The starting design is an 88-residue minibinder set against a ROK family protein from an Actinomycetota bacterium. All the structures and outcomes here are model predictions rather than experimental results.

Target: MNDADMQGCAVVQGQGLEFVMTLGTGVGTALFNEGRLLPHLELSHGPFRRGETTDVALGNSARQAVGNEKWTKRVRKSIDHFHEMLWFDHLYVGGGNAKHLSASDVGPKGRLILNSAGILGGVRIWDLHTEDS

Starting binder: MNEEQKEKYKSRTKEIFKKGIEILEKRPAEENEGERFKLKNRAELYLYILQMGGEVSEEKVRSFRSRLKKAKGSEELIEILKEIIELV

The two are predicted to dock like this:
């Protein structure tokens, strides 16, 4: 069970197709259908740009090399590509580098999972409870 | 997924596969890596959803997954996708 699986188990709501991305050294992914974890798909190992996989292009080394602004554009592009592929109903974005993103970066179906209080304060208070009540 | 959502998901997935087949047939093979990646993963996801709904056996899903992993080019993938479209 990878980091995306573990974070997903803590936050998914059990409704529809739910996609989890974790942004750290590399990119972790997990899918949940009706609250149940699906067998792993190798989503982060696909092509992203110029012979690089998503895992490489969005990984921490890439972020340090290109800076947070360009890296964030890559994250948004990746989310768009995954939505076209998967048609997920909800997205959860976590991992150590999620702190460099804003709520608008993850789109209207997205929520940030932050492991540190105060990084995106308003989003943290609001995120999971407003959707399932 | 409720029954309405499931039928919409199936219809959309078949549409994606049909459009993807057209793209794979029309574009040079070297331009199709991204499209093949998208279609393979969508197909695996679709198979899991059908299996969870009891519409396709675990054995058949494993067989299709193996073929998807082994497919190296567009022609092989197109054949597999056409079969998957006809499952339900």
């Amino acid at each position: 069970m990878n980091d995306a699986d573990m974070q997903g188990c803590a936050v998914v709501q059990g409704q529809g197709l739910e996609f989890v991305m974790t942004l750290g050294t590399g990119v972790g992914t997990a899918l949940f259908n009706e609250g149940r974890l699906l067998p792993h798909l190798e989503l982060s190992h696909g092509p992203f740009r110029r012979g690089e996989t998503t895992d490489v292009a969005l990984g921490n080394s890439a972020r340090q090399a290109v800076g947070n602004e360009k890296w964030t554009k890559r994250v948004r592009k990746s989310i768009d590509h995954f939505h076209e592929m998967l048609w997920f109903d909800h997205l959860y974005v976590g991992g150590g580098n999620a702190k460099h993103l804003s709520a608008s970066d993850v789109g209207p179906k997205g929520r940030l999972i932050l492991n540190s209080a105060g990084i995106l304060g308003g989003v943290r208070i609001w995120d999971l409870h407003t959707e399932d009540s | 997924m409720n029954e309405e959502q499931k039928e919409k998901y199936k219809s959309r997935t078949k549409e994606i596969f049909k459009k993807g087949i057209e793209i794979l047939e029309k574009r040079p093979a070297e331009e199709n890596e991204g499209e093949r990646f998208k279609l393979k993963n969508r197909a695996e996801l679709y198979l899991y959803i059908l299996q969870m709904g009891g519409e396709v056996s675990e054995e058949k899903v494993r067989s299709f997954r193996s073929r998807l992993k082994k497919a190296k080019g567009s022609e092989e993938l197109i054949e597999i996708l056409k079969e998957i479209i006809e499952l339900v």

The binder's second helix makes most of the contact. At one end, its F37 lies against the target's L43, G46, P47 and M85; in the middle, its L45 meets the target's L17 and L86; and farther along, its Y48 and M52 reach the target's P39, N33 and R36. From the first helix, the binder's K8 and R12 flank the target's W87. Mutations always refer to the binder.

## F37W

F37 covers the target's L43, G46, P47 and M85. Variant F37W is predicted to lower affinity. Tryptophan touches the same residues, so the contacts don't explain the loss, though the larger ring may fit less comfortably. The starting design remains the current lead.

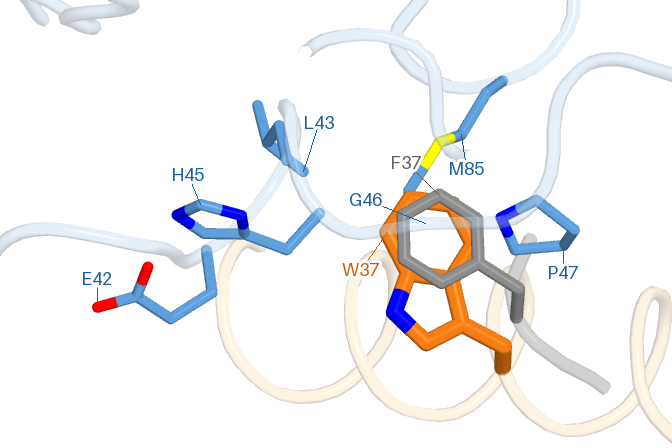
F37W near the target's L43, G46, P47 and M85, with the old side chain gray, the new one orange and target residues blue. These views use one predicted model apiece and draw its polar contacts as dashes; only those that persist from model to model count as bonds in the text.

## R12I

R12 rests against the target's W87. If the binder takes on R12I, its modelled engagement is impaired. Isoleucine still meets W87, but may miss arginine's reach and positive charge, both useful beside an aromatic ring.

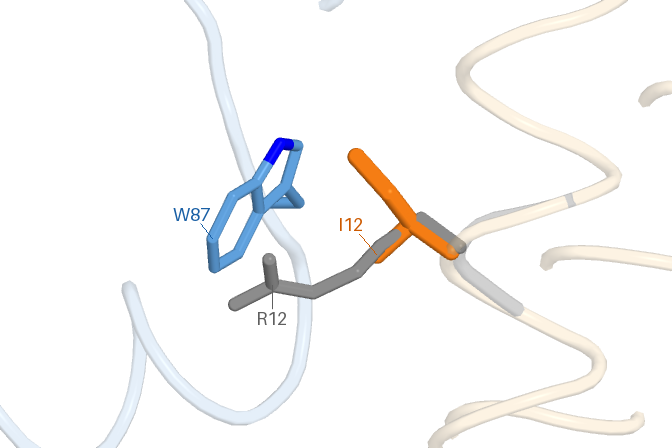
R12I beside the target's W87.

## Y9G+L45R

Y9 grazes the target's L86, while L45 nestles against its L17 and L86. Under Y9G+L45R, the predicted interface becomes far weaker. The binder has no reliable placement. A charge among leucines and a helix-loosening glycine are both plausible causes.

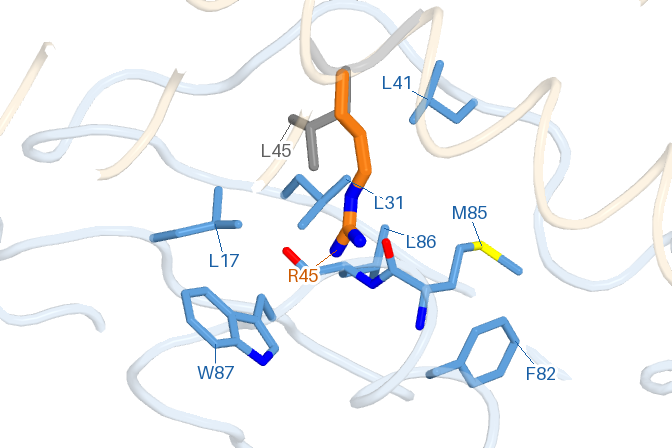
L45R laid onto the earlier pose, near the target's L17, L31 and L86.

## M52L

M52 lies along the target's N33 and R36. Were the binder to take on M52L, the expected result would be a large loss of binding. Leucine only brushes N33, R36 and L38 on the target, perhaps because a shorter, branched chain reaches this polar edge poorly.

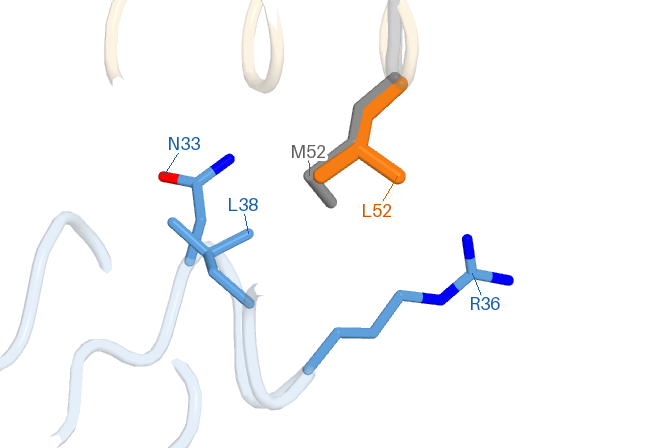
M52L with the target's N33, R36 and L38.

## R42Y

R42 hydrogen-bonds to the target backbone at M85 and L86. Predicted affinity following R42Y falls sharply relative to the current lead. The complex has no dependable arrangement, possibly because a rigid ring cannot reproduce those bonds in the space available.

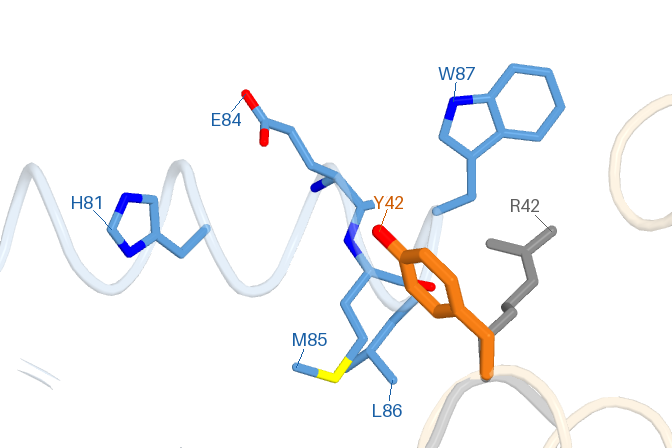
R42Y laid onto the earlier pose, near the target's M85, L86 and W87.

## R12L

This mutation also replaces the arginine against the target's W87. Once R12L is in the sequence, computed affinity is lower. Leucine keeps the contact, as isoleucine does, suggesting that hydrophobic contact alone is not enough here.

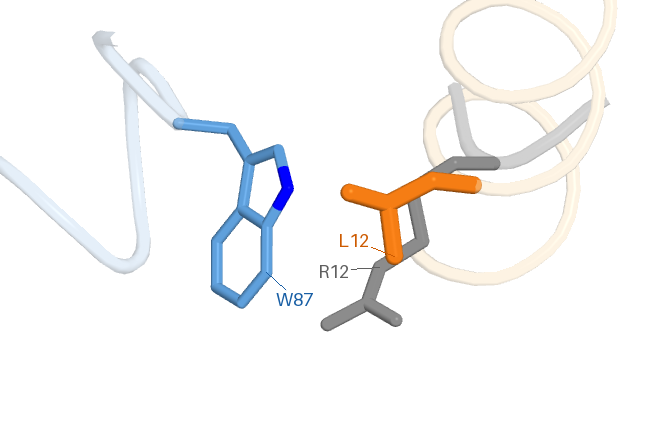
R12L beside the target's W87.

## M1F+F37E

M1 makes a backbone hydrogen bond with the target's E34, and F37 covers the patch around its P47 and M85. Variant M1F+F37E is predicted to lower affinity greatly. No trustworthy binding mode emerges. A carboxylate on that nonpolar patch is the likelier culprit, although the mutations are not separated.

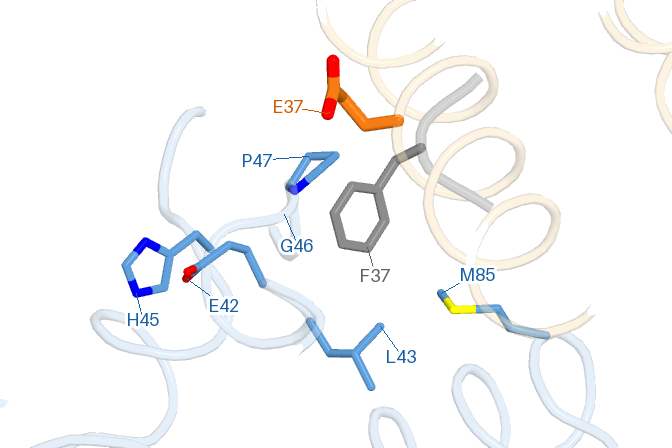
F37E laid onto the earlier pose, near the target's L43, G46, P47 and M85.

## R42S+M52Q

R42 bonds to the target backbone at M85 and L86, and M52 leans on the target's N33 and R36. If the binder takes on R42S+M52Q, its predicted engagement is enhanced, and this becomes the current lead.

Serine keeps the bond to M85. Glutamine preserves methionine's contacts and adds hydrogen bonds to the side chain and backbone of N33. Elsewhere, the binder's I16, Y48 and I49 pick up the target's W87, L41 and N33, respectively. An amide seems well matched to this polar edge, but this variant alone cannot divide the credit.

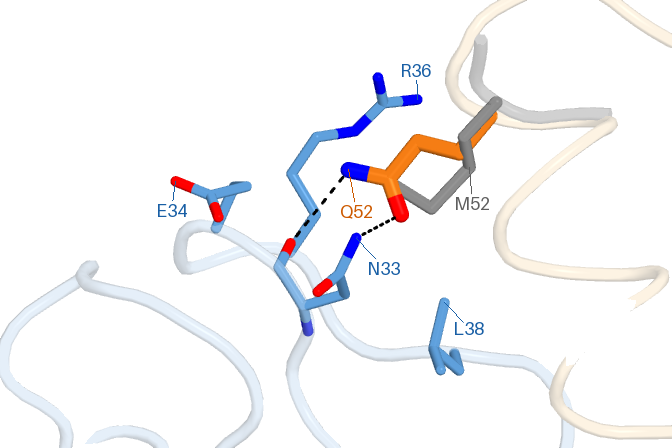
M52Q with the target's N33, E34, R36 and L38.

## R12N+S42I

In the current lead, R12 meets the target's W87 and S42 bonds to its M85 backbone. Under R12N+S42I, the modelled interface becomes much weaker. Asparagine finds no lasting partner, isoleucine touches M85 without the hydrogen bond, and the binder's I16 loses W87. Either mutation could be responsible.

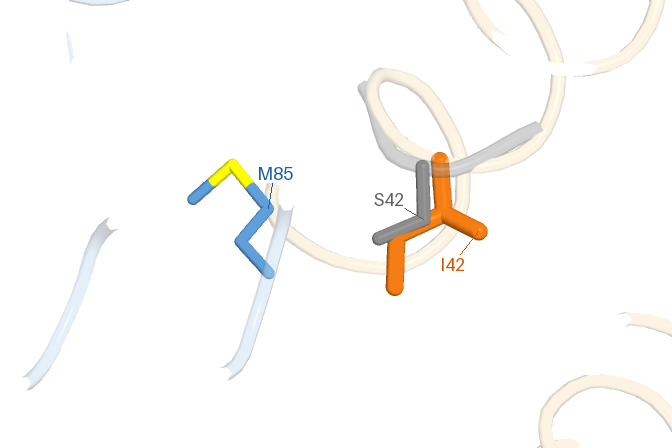
S42I beside the target's M85.

## M1L+S42Y

M1 now just skims the target's E34, while S42 bonds to its M85 backbone. Were the binder to take on M1L+S42Y, a large loss of binding would be expected. Leucine remains marginal, and tyrosine trades the hydrogen bond for contact with the target's L86. Together with R42Y, this suggests that a ring is poorly suited to position 42.

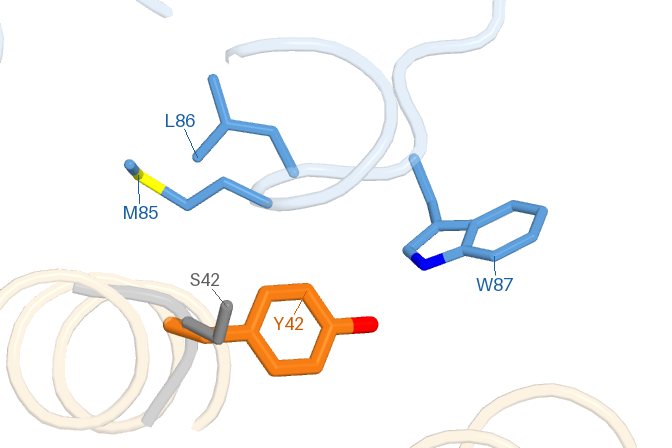
S42Y with the target's M85, L86 and W87.

## Q52M

Q52 hydrogen-bonds to the target's N33 and lies against its R36. Predicted affinity following Q52M decreases relative to the current lead. Methionine touches both residues but loses the hydrogen bonds, and the binder's Y48 and I49 let go of the target's L41 and N33. Since S42 stays in place, this reversion shows that glutamine itself contributes, probably through its amide.

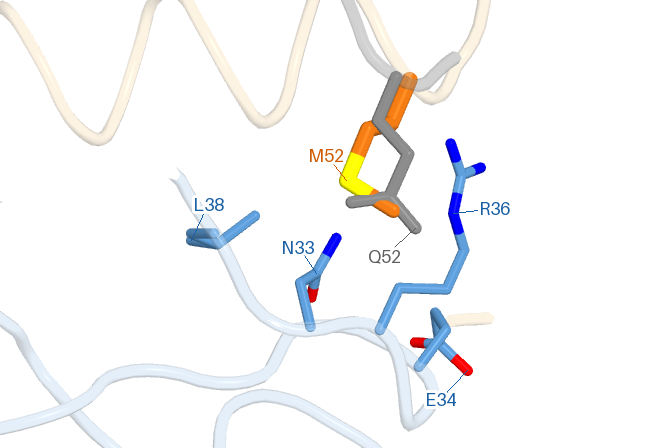
Q52M with the target's N33, E34, R36 and L38.

## F37M+N41V

F37 spans the target's L43, G46, P47 and M85, and the binder's N41 also meets L43 and M85. Once F37M+N41V is in the sequence, computed affinity is far lower. Valine retains asparagine's partners, but methionine keeps only P47. Losing the ring's broad coverage is a likely cause, though valine may share the blame.

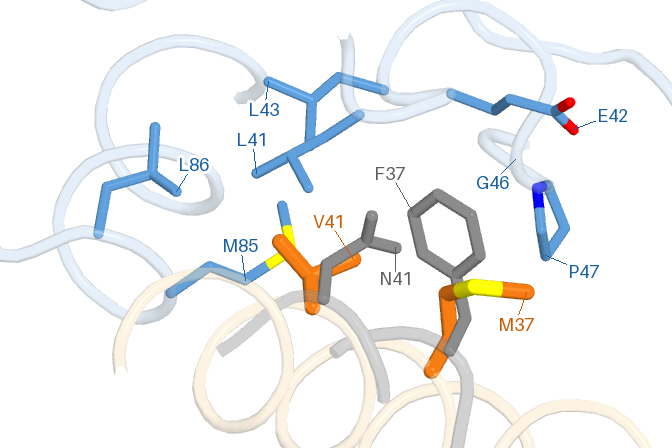
F37M+N41V near the target's L43, G46, P47 and M85.

## Y48H+Q52M

Y48 sits over the target's P39 and L41, and Q52 bonds to its N33. Variant Y48H+Q52M is predicted to lower affinity substantially. Histidine keeps only P39, the hydrogen bonds to N33 disappear, and the binder's I49 loses N33, although its F37 gains the target's H45. The drop exceeds that for Q52M alone, suggesting that the smaller ring adds a penalty.

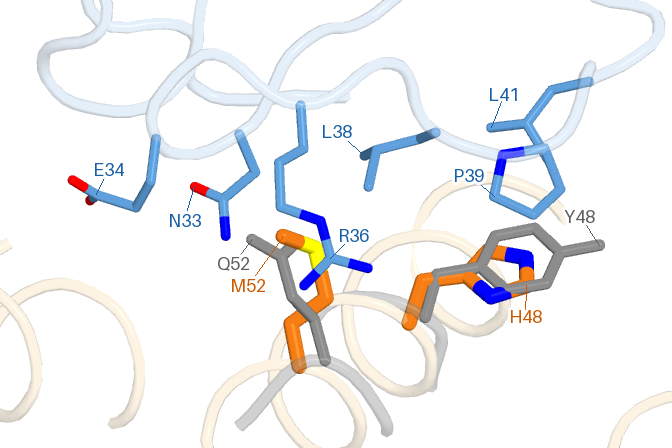
Y48H+Q52M near the target's N33, R36, P39 and L41.

## F37V+Q52R

F37 covers the target's P47 and M85 patch, while Q52 pairs with its N33. If the binder takes on F37V+Q52R, its modelled engagement is severely impaired. Its position on the target becomes uncertain. Valine may be too small, and arginine would bring positive charge close to the target's R36, but their effects cannot be separated.

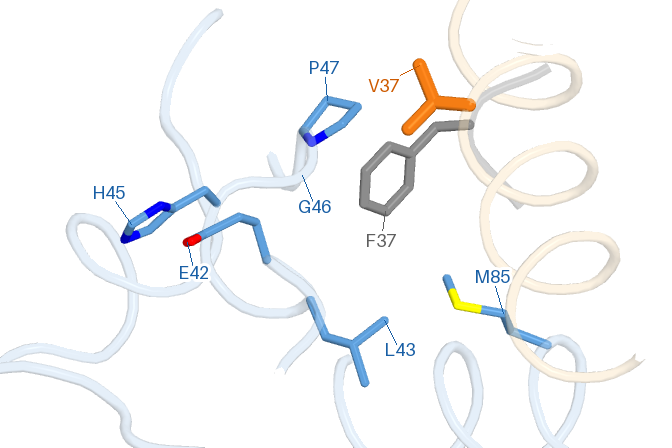
F37V near the target's L43, G46, P47 and M85.

## R12W

R12 still lies against the target's W87. Under R12W, the computed interface becomes far weaker. Tryptophan maintains that contact, which leaves the size of the loss unexplained. Like isoleucine and leucine, it lacks arginine's charge and flexible reach.

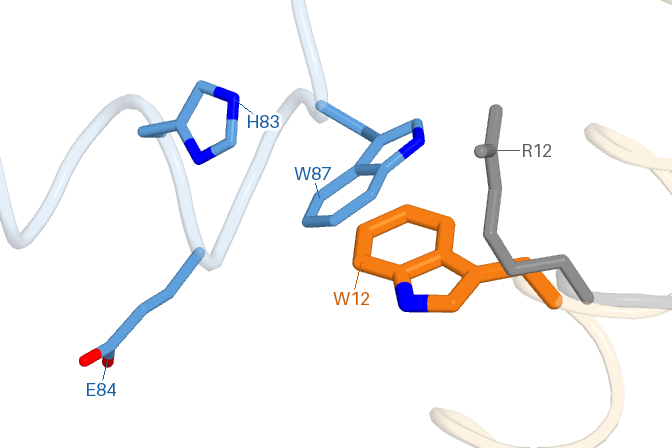
R12W with the target's H83, E84 and W87.

## R12E+Y48E

R12 contacts the target's W87, and Y48 its P39 and L41. Were the binder to take on R12E+Y48E, the predicted result would be a large loss of binding. No convincing docked arrangement remains. Reversing one charge and placing another on a nonpolar surface could each be costly.

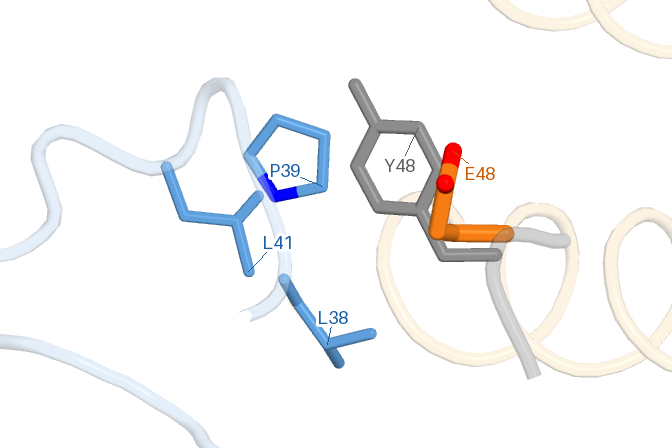
Y48E near the target's L38, P39 and L41.

## Y48R

Here the tyrosine over the target's P39 and L41 changes alone. Predicted affinity following Y48R drops steeply against the current lead. Arginine keeps both contacts and adds hydrogen bonds to the target backbone at P39 and H40, while the binder's M1 settles against the target's E34. These gains don't explain the outcome; the broad aromatic face may matter more than the extra bonds.

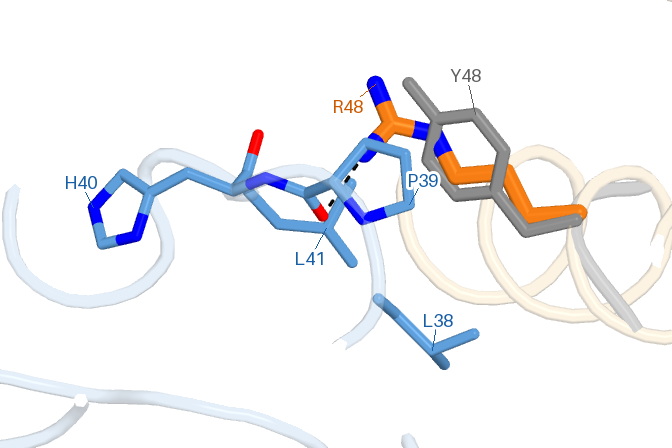
Y48R with the target's L38, P39, H40 and L41.

## F37D

F37 lies across the target's L43, G46, P47 and M85. Once F37D is in the sequence, expected affinity is much lower. Aspartate reaches only P47, and a short, charged side chain is probably a poor cover for this nonpolar surface.

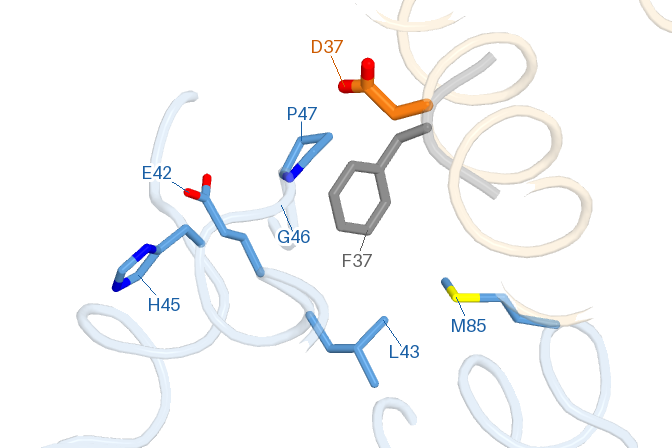
F37D near the target's L43, G46, P47 and M85.

## G34L

The binder's G34, in the second helix, has only a glancing contact with the target's P47. Variant G34L is predicted to enhance affinity and becomes the current lead. Leucine reaches the target's H81, and the binder's M1 and Q5 engage the target's E34, Q5 through a hydrogen bond. Leucine probably fills space that glycine leaves empty, and may also steady the helix.

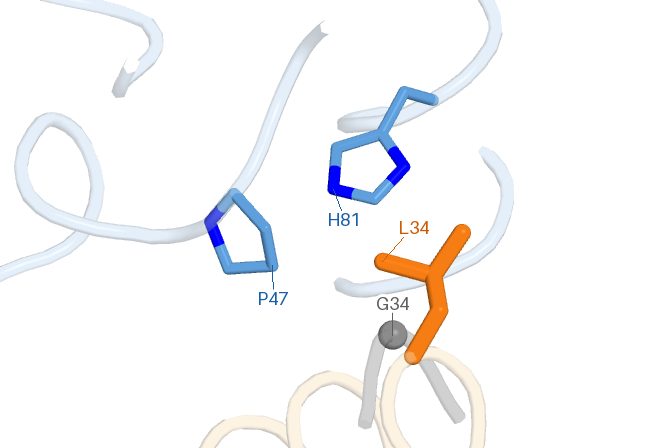
G34L with the target's P47 and H81.

## What this target wants

The best design carries G34L+R42S+M52Q. It is predicted to bind far better than the start, with a confidently modelled interface.

Final binder: MNEEQKEKYKSRTKEIFKKGIEILEKRPAEENELERFKLKNSAELYLYILQQGGEVSEEKVRSFRSRLKKAKGSEELIEILKEIIELV

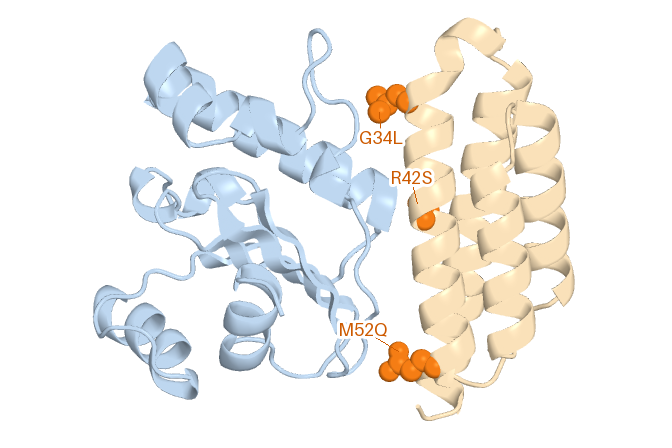
The final complex, with the target pale blue, the binder pale orange and side chains that differ from the start as orange spheres.

The predictions favor a largely nonpolar face on the binder's second helix: leucine at 34 against the target's H81, phenylalanine at 37 over its G46, P47 and M85, and tyrosine at 48 on its P39. The binder's L45 sits among the target's L17, L31 and L86, though it is never varied alone.

Around that face, they favor well-placed polar groups. Glutamine at 52 bonds to the target's N33, and serine at 42 to its M85 backbone, although serine's advantage over arginine is not isolated. Arginine is preferred at 12, where in the final model it lies against the target's W87, bonds to that residue's backbone and forms a salt bridge with the target's D89. The binder's K8 and K38 add salt bridges to the target's D89 and E84, respectively, but these positions are untested.

The predictions disfavor charge in place of the binder's F37 or Y48, a larger ring at 37, tyrosine at 42, and hydrophobic replacements for R12 or Q52. Keeping a contact, or even adding hydrogen bonds, does not ensure better predicted binding when the side chain's shape or charge changes.